The target was a PIG-L family deacetylase.

Target sequence: MYKEERKKYMENVLVIGAHPDDIELGCIGTVLKLKSAGKKIIYLVMTNGGNWEKKTYIDRLCETKNAVNSVNFDEVIIGNIKDGHLLHNPKTIDYLSNIIKKYEIDTVLCQYFKDSHQDHVNVGLSAISISSICENLLFYESLTSTEFIPNLFIDISDFEEQKKSLLRKYTSQIEKYKKRNQNLLSYIEAKDKLNGIKSCSNYSEGLMIYKMKG

Starting minibinder sequence: MKKKLKKDKGDGIVVEVDDDGDGVVELTLNINSDDDDYIKKKLEKVFDLAKSFKDAKTILILINFDGDDN

Modelled complex:
Amino acid sequence: MYKEERKKYMENVLVIGAHPDDIELGCIGTVLKLKSAGKKIIYLVMTNGGNWEKKTYIDRLCETKNAVNSVNFDEVIIGNIKDGHLLHNPKTIDYLSNIIKKYEIDTVLCQYFKDSHQDHVNVGLSAISISSICENLLFYESLTSTEFIPNLFIDISDFEEQKKSLLRKYTSQIEKYKKRNQNLLSYIEAKDKLNGIKSCSNYSEGLMIYKMKG
Amino acid sequence: MKKKLKKDKGDGIVVEVDDDGDGVVELTLNINSDDDDYIKKKLEKVFDLAKSFKDAKTILILINFDGDDN
Repeated sequence: MYKEERKKYMENVLVIGAHPDDIELGCIGTVLKLKSAGKKIIYLVMTNGGNWEKKTYIDRLCETKNAVNSVNFDEVIIGNIKDGHLLHNPKTIDYLSNIIKKYEIDTVLCQYFKDSHQDHVNVGLSAISISSICENLLFYESLTSTEFIPNLFIDISDFEEQKKSLLRKYTSQIEKYKKRNQNLLSYIEAKDKLNGIKSCSNYSEGLMIYKMKG
Repeated sequence: MKKKLKKDKGDGIVVEVDDDGDGVVELTLNINSDDDDYIKKKLEKVFDLAKSFKDAKTILILINFDGDDN
């Protein structure tokens, strides 16, 4: 049976974050660029940011809904795994595998597995476990990543302002860092600018390729 | 924000239409079993149902795993 050979690259993308705002901090500029090029984006957050009885949990879920609703992702999937309880186990692997198969995912973006937060470690290792059923796996940086050395830079200069606008919707996180005398948006802009310098662009996001089909 | 609750089929799936945002459809799936075949079938049903809302601006799927929540 003759079929037209697949010529397009990174057509169906699953972007995975352990917690609310992980994706926005690490790779949302890359995601917005892929979306603008007509790629299908499945946005997946594994945890809901806390337990059901705390006000900060409700605020973080609402912040996530506000951010994702402004982008028109093809699908948004938010799980309710509690913060600190994301495991690298068969249940998590099966969950990710079902999404990859259902949406014919060819590319996974996930946070890097060397990290001080156990949930980041476990979701990154789970992405490696499912990498055999997709063509591409790339890691993005979390605030808590260790040994993250980018080998791919994505020029996001046209998307930096939209990225900052999305990050502003996570007011609970901005206030958390402000109480520590830190400016989260300035830190992220500076990181994107430094990556831009390394890659001959005004702003870039750095990624680490785990697996990529040529 | 949400003013309507519409249950579309039994099977632990609740559909809500967000009347504050144009065309946002929220689907909630509750998974109360560790059986792999059960989980696979429920995920397939919610994903198929989500695709039936072709006019939605955004399809938001909330998946609740209720194994340890007491």

Every structure and every verdict on binding here was a computed prediction, not a measurement.

## Step 1: Leu60→Ile

Leu60, on the binder's fourth strand, lay against the target's Lys65, Val76 and Ile78. The Leu60→Ile variant was a keeper, predicted to bind better, and became the template, the design on which the next mutation was made. Isoleucine held on to Val76 and Ile78 but left Lys65, while binder Ile61 gained contact with target Glu75. Side chains that branch near the backbone favor strands, which may have steadied this one where it paired with the target's strand.

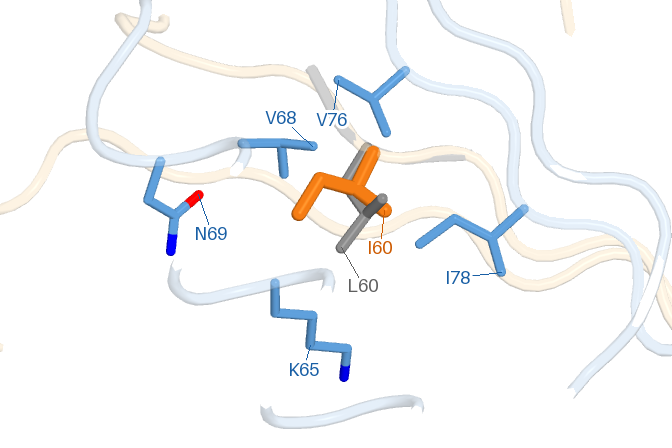
Leu60→Ile, with the old side chain gray, the new one orange, and target residues including Lys65, Val76 and Ile78 blue. These views use one predicted model apiece and draw its polar contacts as dashes; some don't hold up in repeat predictions, and the text doesn't count them.

## Step 2: Ile59→Thr

Next door, binder Ile59 rested on target Glu75 and made a backbone hydrogen bond with target Val76. From what the model said, Ile59→Thr likely enhanced binding, so it joined the template. Threonine kept the backbone pairing and hydrogen-bonded to Glu75. Its hydroxyl was probably a better neighbor for that carboxylate, and its branched shape still suited a strand.

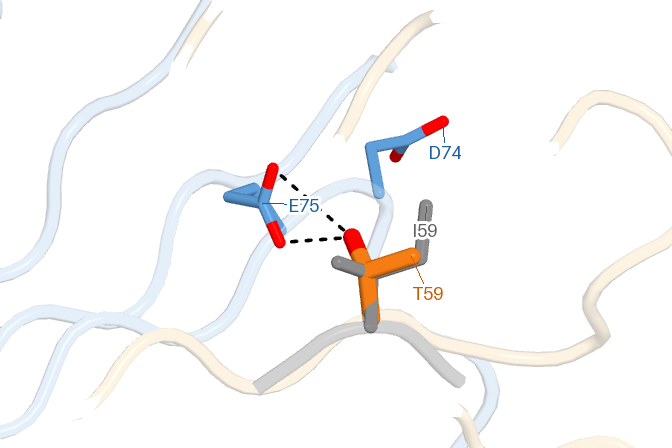
Ile59→Thr beside target Asp74 and Glu75.

## Step 3: Glu44→Asp + Thr58→Gln

Glu44, on the binder's helix, leaned on target Lys102 and formed a salt bridge with it, while binder Thr58 only grazed target Val71, Asn72, Phe73 and Val76. With Glu44→Asp + Thr58→Gln, predicted affinity improved, and both were carried forward. Asp44 kept just the salt bridge, and Gln58 settled against Phe73, hydrogen-bonding to its backbone. Glutamine's longer reach may have helped, but neither mutation was tried alone.

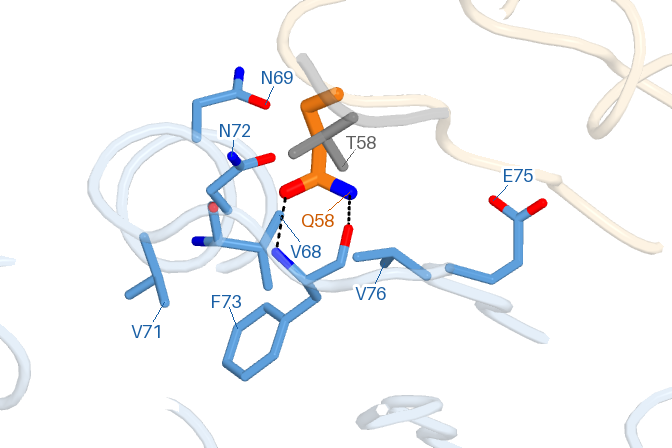
Thr58→Gln among target residues including Val71, Asn72 and Phe73.

## Step 4: Asp48→Trp + Gln58→Val

Asp48, on the binder's helix, also formed a salt bridge with target Lys102, and binder Gln58 held target Phe73. When Asp48→Trp + Gln58→Val went into the binder, predicted affinity fell steeply, and the template stood. The model could not place this variant reliably, so there were no new contacts to read. Both mutations removed polar groups that had engaged the target, and either could have been responsible.

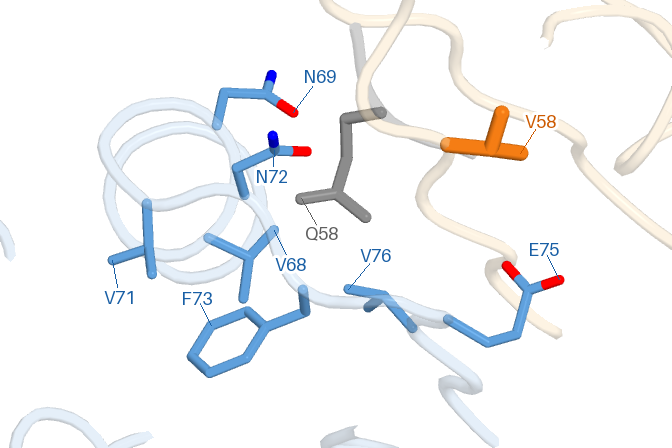
Gln58→Val near target Asn72 and Phe73, with the variant laid onto the template's pose.

## Step 5: Phe47→Tyr

Phe47, on the binder's helix, nestled among target Ile77, Ile99, Lys102 and Tyr103. The prediction placed Phe47→Tyr about level with the template, so phenylalanine stayed. Tyrosine touched the same residues, although some contacts elsewhere slipped, including binder Lys51's hydrogen bond to the backbone of target Lys102. The extra hydroxyl apparently fitted without offering a net benefit.

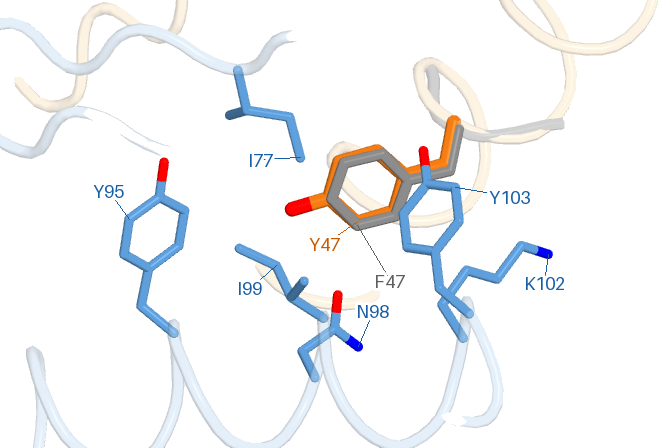
Phe47→Tyr with target Ile77, Ile99, Lys102 and Tyr103.

## Step 6: Phe65→Lys

Far along the binder's fourth strand, Phe65 lay on target Tyr95 and made a backbone hydrogen bond to target Asn80. The Phe65→Lys variant was one to drop, predicted to bind far worse. Both contacts vanished, and binder Gln58 shifted from target Phe73 to Val68. The new lysine sat near target Lys91, so repulsion between positive charges plausibly unsettled this end of the strand.

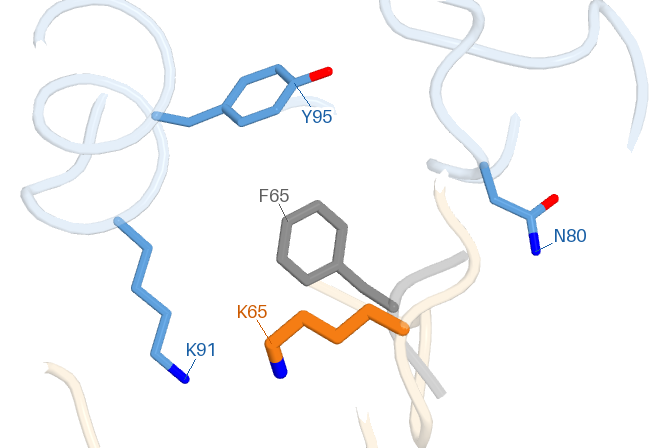
Phe65→Lys near target Asn80, Lys91 and Tyr95.

## Step 7: Asp48→Phe

Here binder Asp48, the salt-bridge partner of target Lys102, changed on its own. According to the model, Asp48→Phe likely diminished binding severely, and it was left behind. No trustworthy arrangement of the complex emerged. Lost charge or added aromatic bulk could explain that, and it suggested that tryptophan alone might have been enough to sink step 4.

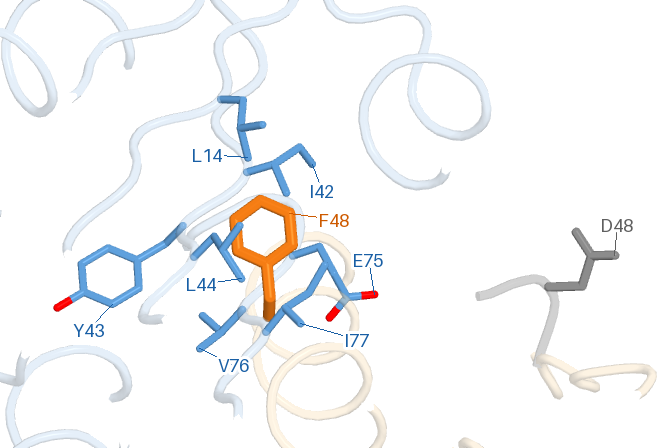
Asp48→Phe laid onto the template's pose, with target residues including Glu75, Val76 and Ile77.

## Step 8: Glu26→Ile

Glu26, on the binder's third strand, lay along target Lys65 in a salt bridge. With Glu26→Ile, predicted affinity was roughly retained, and the template did not change. Isoleucine hardly reached Lys65, and other contacts disappeared, including the backbone bond between binder Thr59 and target Val76. The contacts did not explain why this cost so little, though salt bridges often contribute modestly when water competes for the charges.

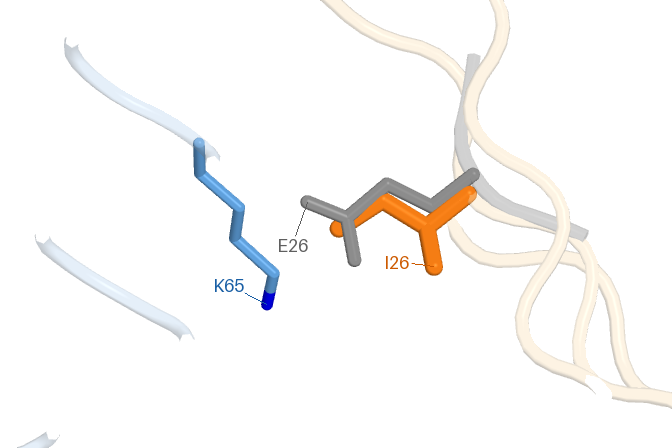
Glu26→Ile beside target Lys65.

## Step 9: Phe47→Arg

Back on the binder's helix, Phe47 covered target Ile77, Ile99, Lys102 and Tyr103. Putting Phe47→Arg into the binder sent computed affinity sharply down, so it was discarded. Arginine still touched Lys102 and Tyr103 but abandoned the isoleucines, and binder Asp48 lost its salt bridge. A positive charge beside target Lys102 probably disrupted the pairing there.

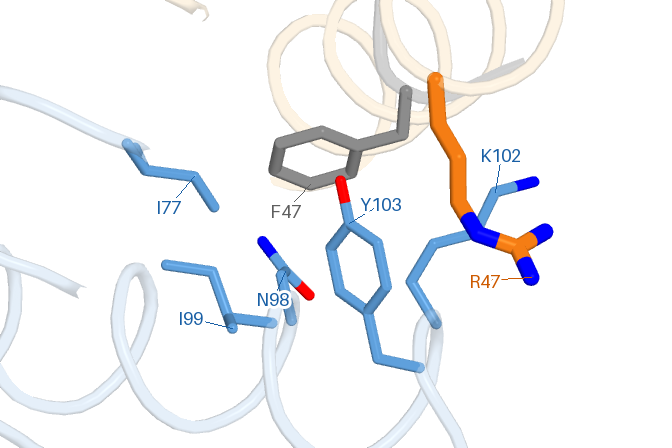
Phe47→Arg with target Ile77, Ile99, Lys102 and Tyr103.

## Step 10: Lys57→Ala

Lys57, in a binder loop, merely brushed target Asn72. The calculation put Lys57→Ala on a par with the template, which stayed as it was. Alanine made similarly faint contact, suggesting that neither lysine's length nor its charge had contributed much.

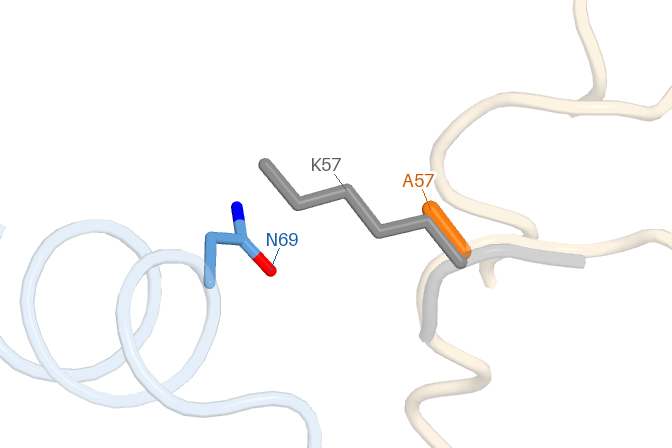
Lys57→Ala shown with target Asn69.

## Step 11: Gln58→Lys + Asn64→Thr

On the binder's fourth strand, Gln58 touched and hydrogen-bonded to target Phe73, while Asn64 rested on target Asn80. The Gln58→Lys + Asn64→Thr variant was dropped, as it was predicted to bind worse. Thr64 still met Asn80, but Lys58 swung toward target Val68 and Asn69, bonding to the backbones of target Val68 and Val71. Those contacts, and others gained along the strand, did not explain the decline, and neither mutation could be singled out.

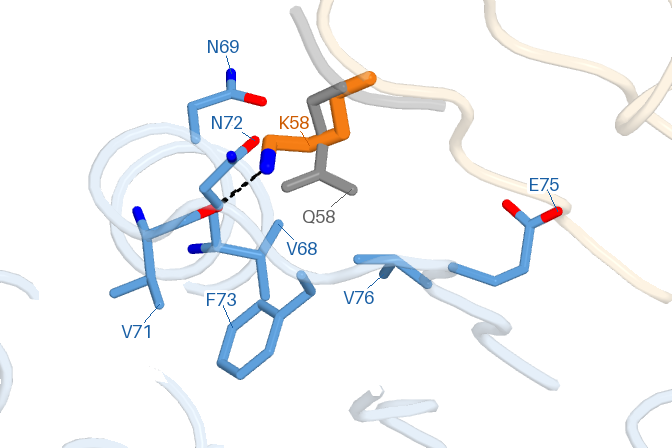
Gln58→Lys among target Val68, Asn69, Val71 and Phe73.

## Step 12: Ile61→Trp + Leu62→Phe

In the middle of that strand, binder Ile61 touched target Glu75 and Ile77 and paired its backbone with target Val76 and Ile78. Binder Leu62 met target Lys65 and Ile78. By the model's account, Ile61→Trp + Leu62→Phe likely weakened binding greatly, and the pair was rejected. The variant had no dependable bound position. One or both rings may have been too bulky to let the strands meet.

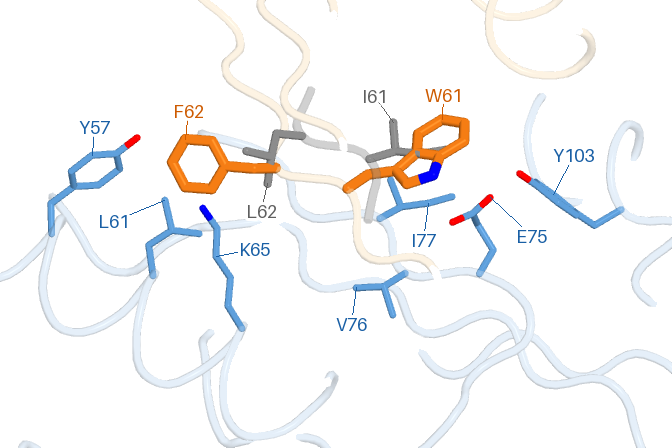
Ile61→Trp + Leu62→Phe laid onto the template's pose, near target Lys65, Glu75, Val76 and Ile77.

## Step 13: Phe47→Ile

The ring of binder Phe47 spanned target Ile77, Ile99, Lys102 and Tyr103. Under Phe47→Ile, expected affinity stayed about the same, and the template kept phenylalanine. Like arginine, isoleucine reached only Lys102 and Tyr103, so charge seemed a better explanation for step 9 than lost packing. This time binder Asp48 kept its salt bridge, while binder Asp44 lost its own at little apparent cost.

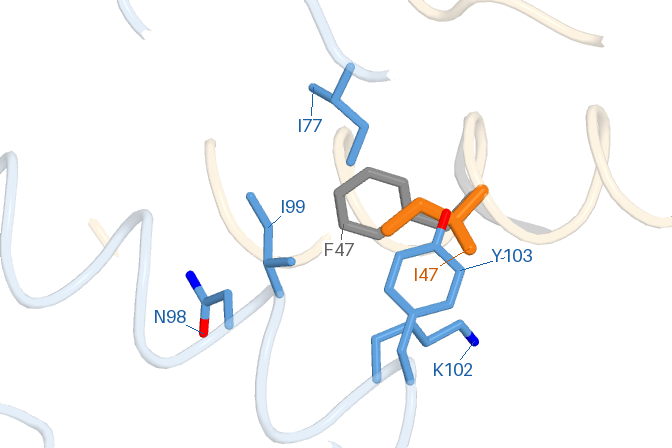
Phe47→Ile with target Ile77, Ile99, Lys102 and Tyr103.

## Step 14: Phe65→Met

Binder Phe65 offered its ring to target Tyr95 and a backbone hydrogen bond to target Asn80. When Phe65→Met went in, predicted affinity held, leaving the template unchanged. Methionine lost the Tyr95 contact but preserved the hydrogen bond. Set beside the lysine result, this suggested that a neutral side chain and an undisturbed backbone mattered more than the ring.

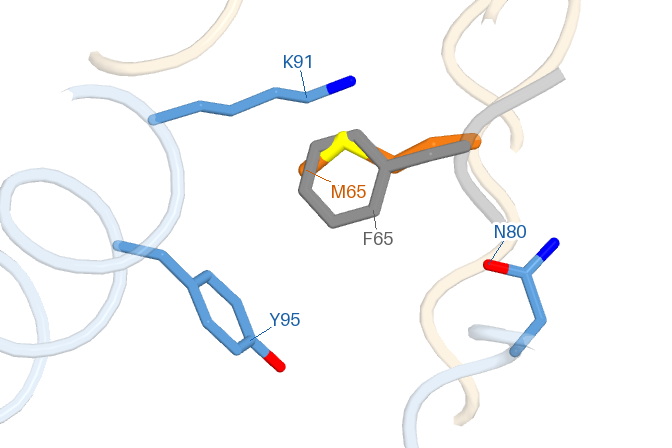
Phe65→Met near target Asn80, Lys91 and Tyr95.

## Step 15: Ile60→Trp

In the current template, binder Ile60 sat against Val68 on a target helix and Val76 on the target's strand. The prediction ranked Ile60→Trp far below the template, so isoleucine remained. Tryptophan kept those partners and added target Lys65, but binder Val24, Glu26 and Gln58 all lost packing against the target. The large ring probably won its room at its neighbors' expense.

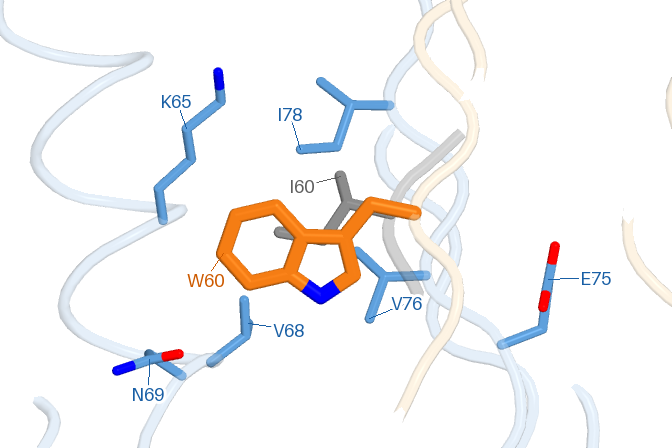
Ile60→Trp with target Lys65, Val68 and Val76.

## Step 16: Lys40→Ala + Leu62→Arg

Lys40, on the binder's helix, scarcely met target Asn98, whereas binder Leu62 pressed against target Lys65 and Ile78. The Lys40→Ala + Leu62→Arg variant was set aside, expected to bind far worse. The model found no convincing way to seat it. Arginine was the likelier culprit, replacing a hydrophobic contact with positive charge near Lys65, although nothing isolated its effect.

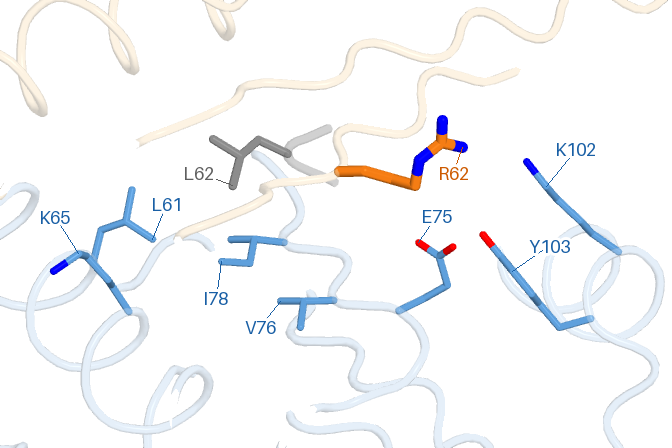
Leu62→Arg laid onto the template's pose, with target Leu61, Lys65 and Ile78.

## Step 17: Val24→Asn

Val24, on the binder's third strand, touched target Asn69. Going by the model, Val24→Asn likely had little effect on binding, and it was not adopted. Asparagine only skimmed target Asn69 and Asn72, while binder Gln58 gained hydrogen bonds to target Val68 and Asn69 and stopped resting on target Phe73. Those changes may have balanced out, or the original contact may have mattered little.

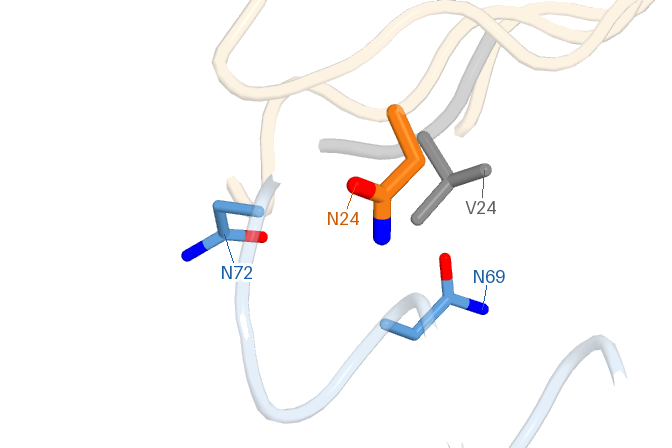
Val24→Asn beside target Asn69 and Asn72.

## Step 18: Val24→Pro

Binder Val24 was therefore still resting on target Asn69. With Val24→Pro, modelled affinity was essentially retained, and valine stayed. Proline touched Asn69 too. Since proline often disrupts strands, its acceptance suggested an undemanding position.

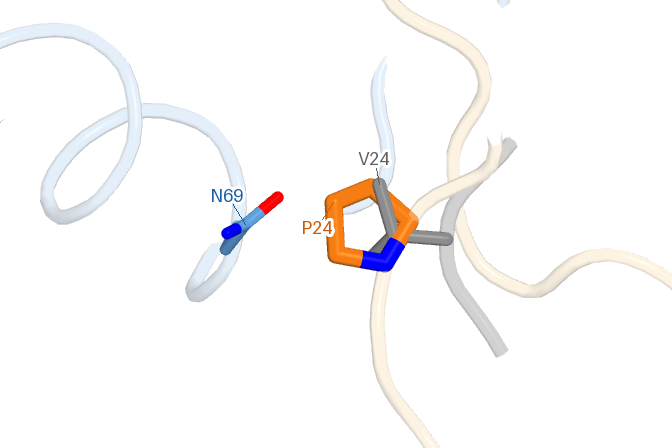
Val24→Pro beside target Asn69.

## What this target wanted

The best design was the template from step 3, carrying Glu44→Asp + Thr58→Gln + Ile59→Thr + Leu60→Ile. It was predicted to bind far better than the start, with a confidently modelled interface.

Final sequence: MKKKLKKDKGDGIVVEVDDDGDGVVELTLNINSDDDDYIKKKLDKVFDLAKSFKDAKQTIILINFDGDDN

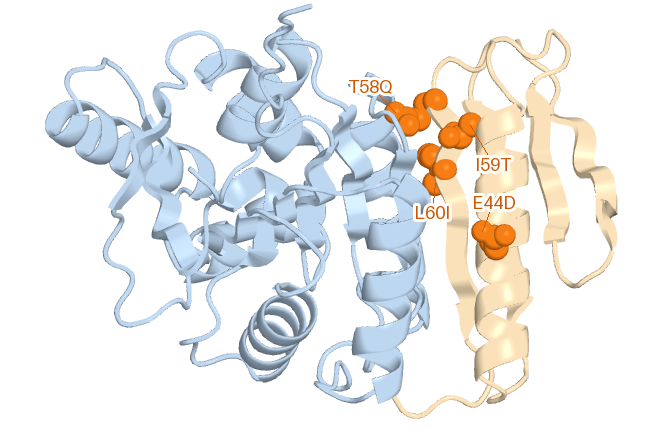
The whole final complex, with the target pale blue, the binder pale orange, and side chains that differ from the start as orange spheres.

The predictions favored a binder strand, residues 58 to 65, running along the target from Phe73 to Asn80 and secured by backbone hydrogen bonds. On that strand they preferred threonine at 59, facing target Glu75, and moderately sized hydrophobic side chains at 60 to 62, particularly isoleucine at 60. Position 65 accepted phenylalanine or methionine. Glutamine at 58 and aspartate at 44 were favored together, their separate contributions unknown.

On the binder's helix, the predictions favored an uncharged, largely hydrophobic residue at 47 and aspartate at 48, paired with target Lys102. Binder positions 24, 26 and 57 tolerated the substitutions tried.

The changes to avoid, by these predictions, were positive charge at binder positions 47 and 65, both near target lysines, and aromatic bulk at 48 and 60. Paired mutations also cast suspicion on large rings at 61 and 62, and on arginine at 62.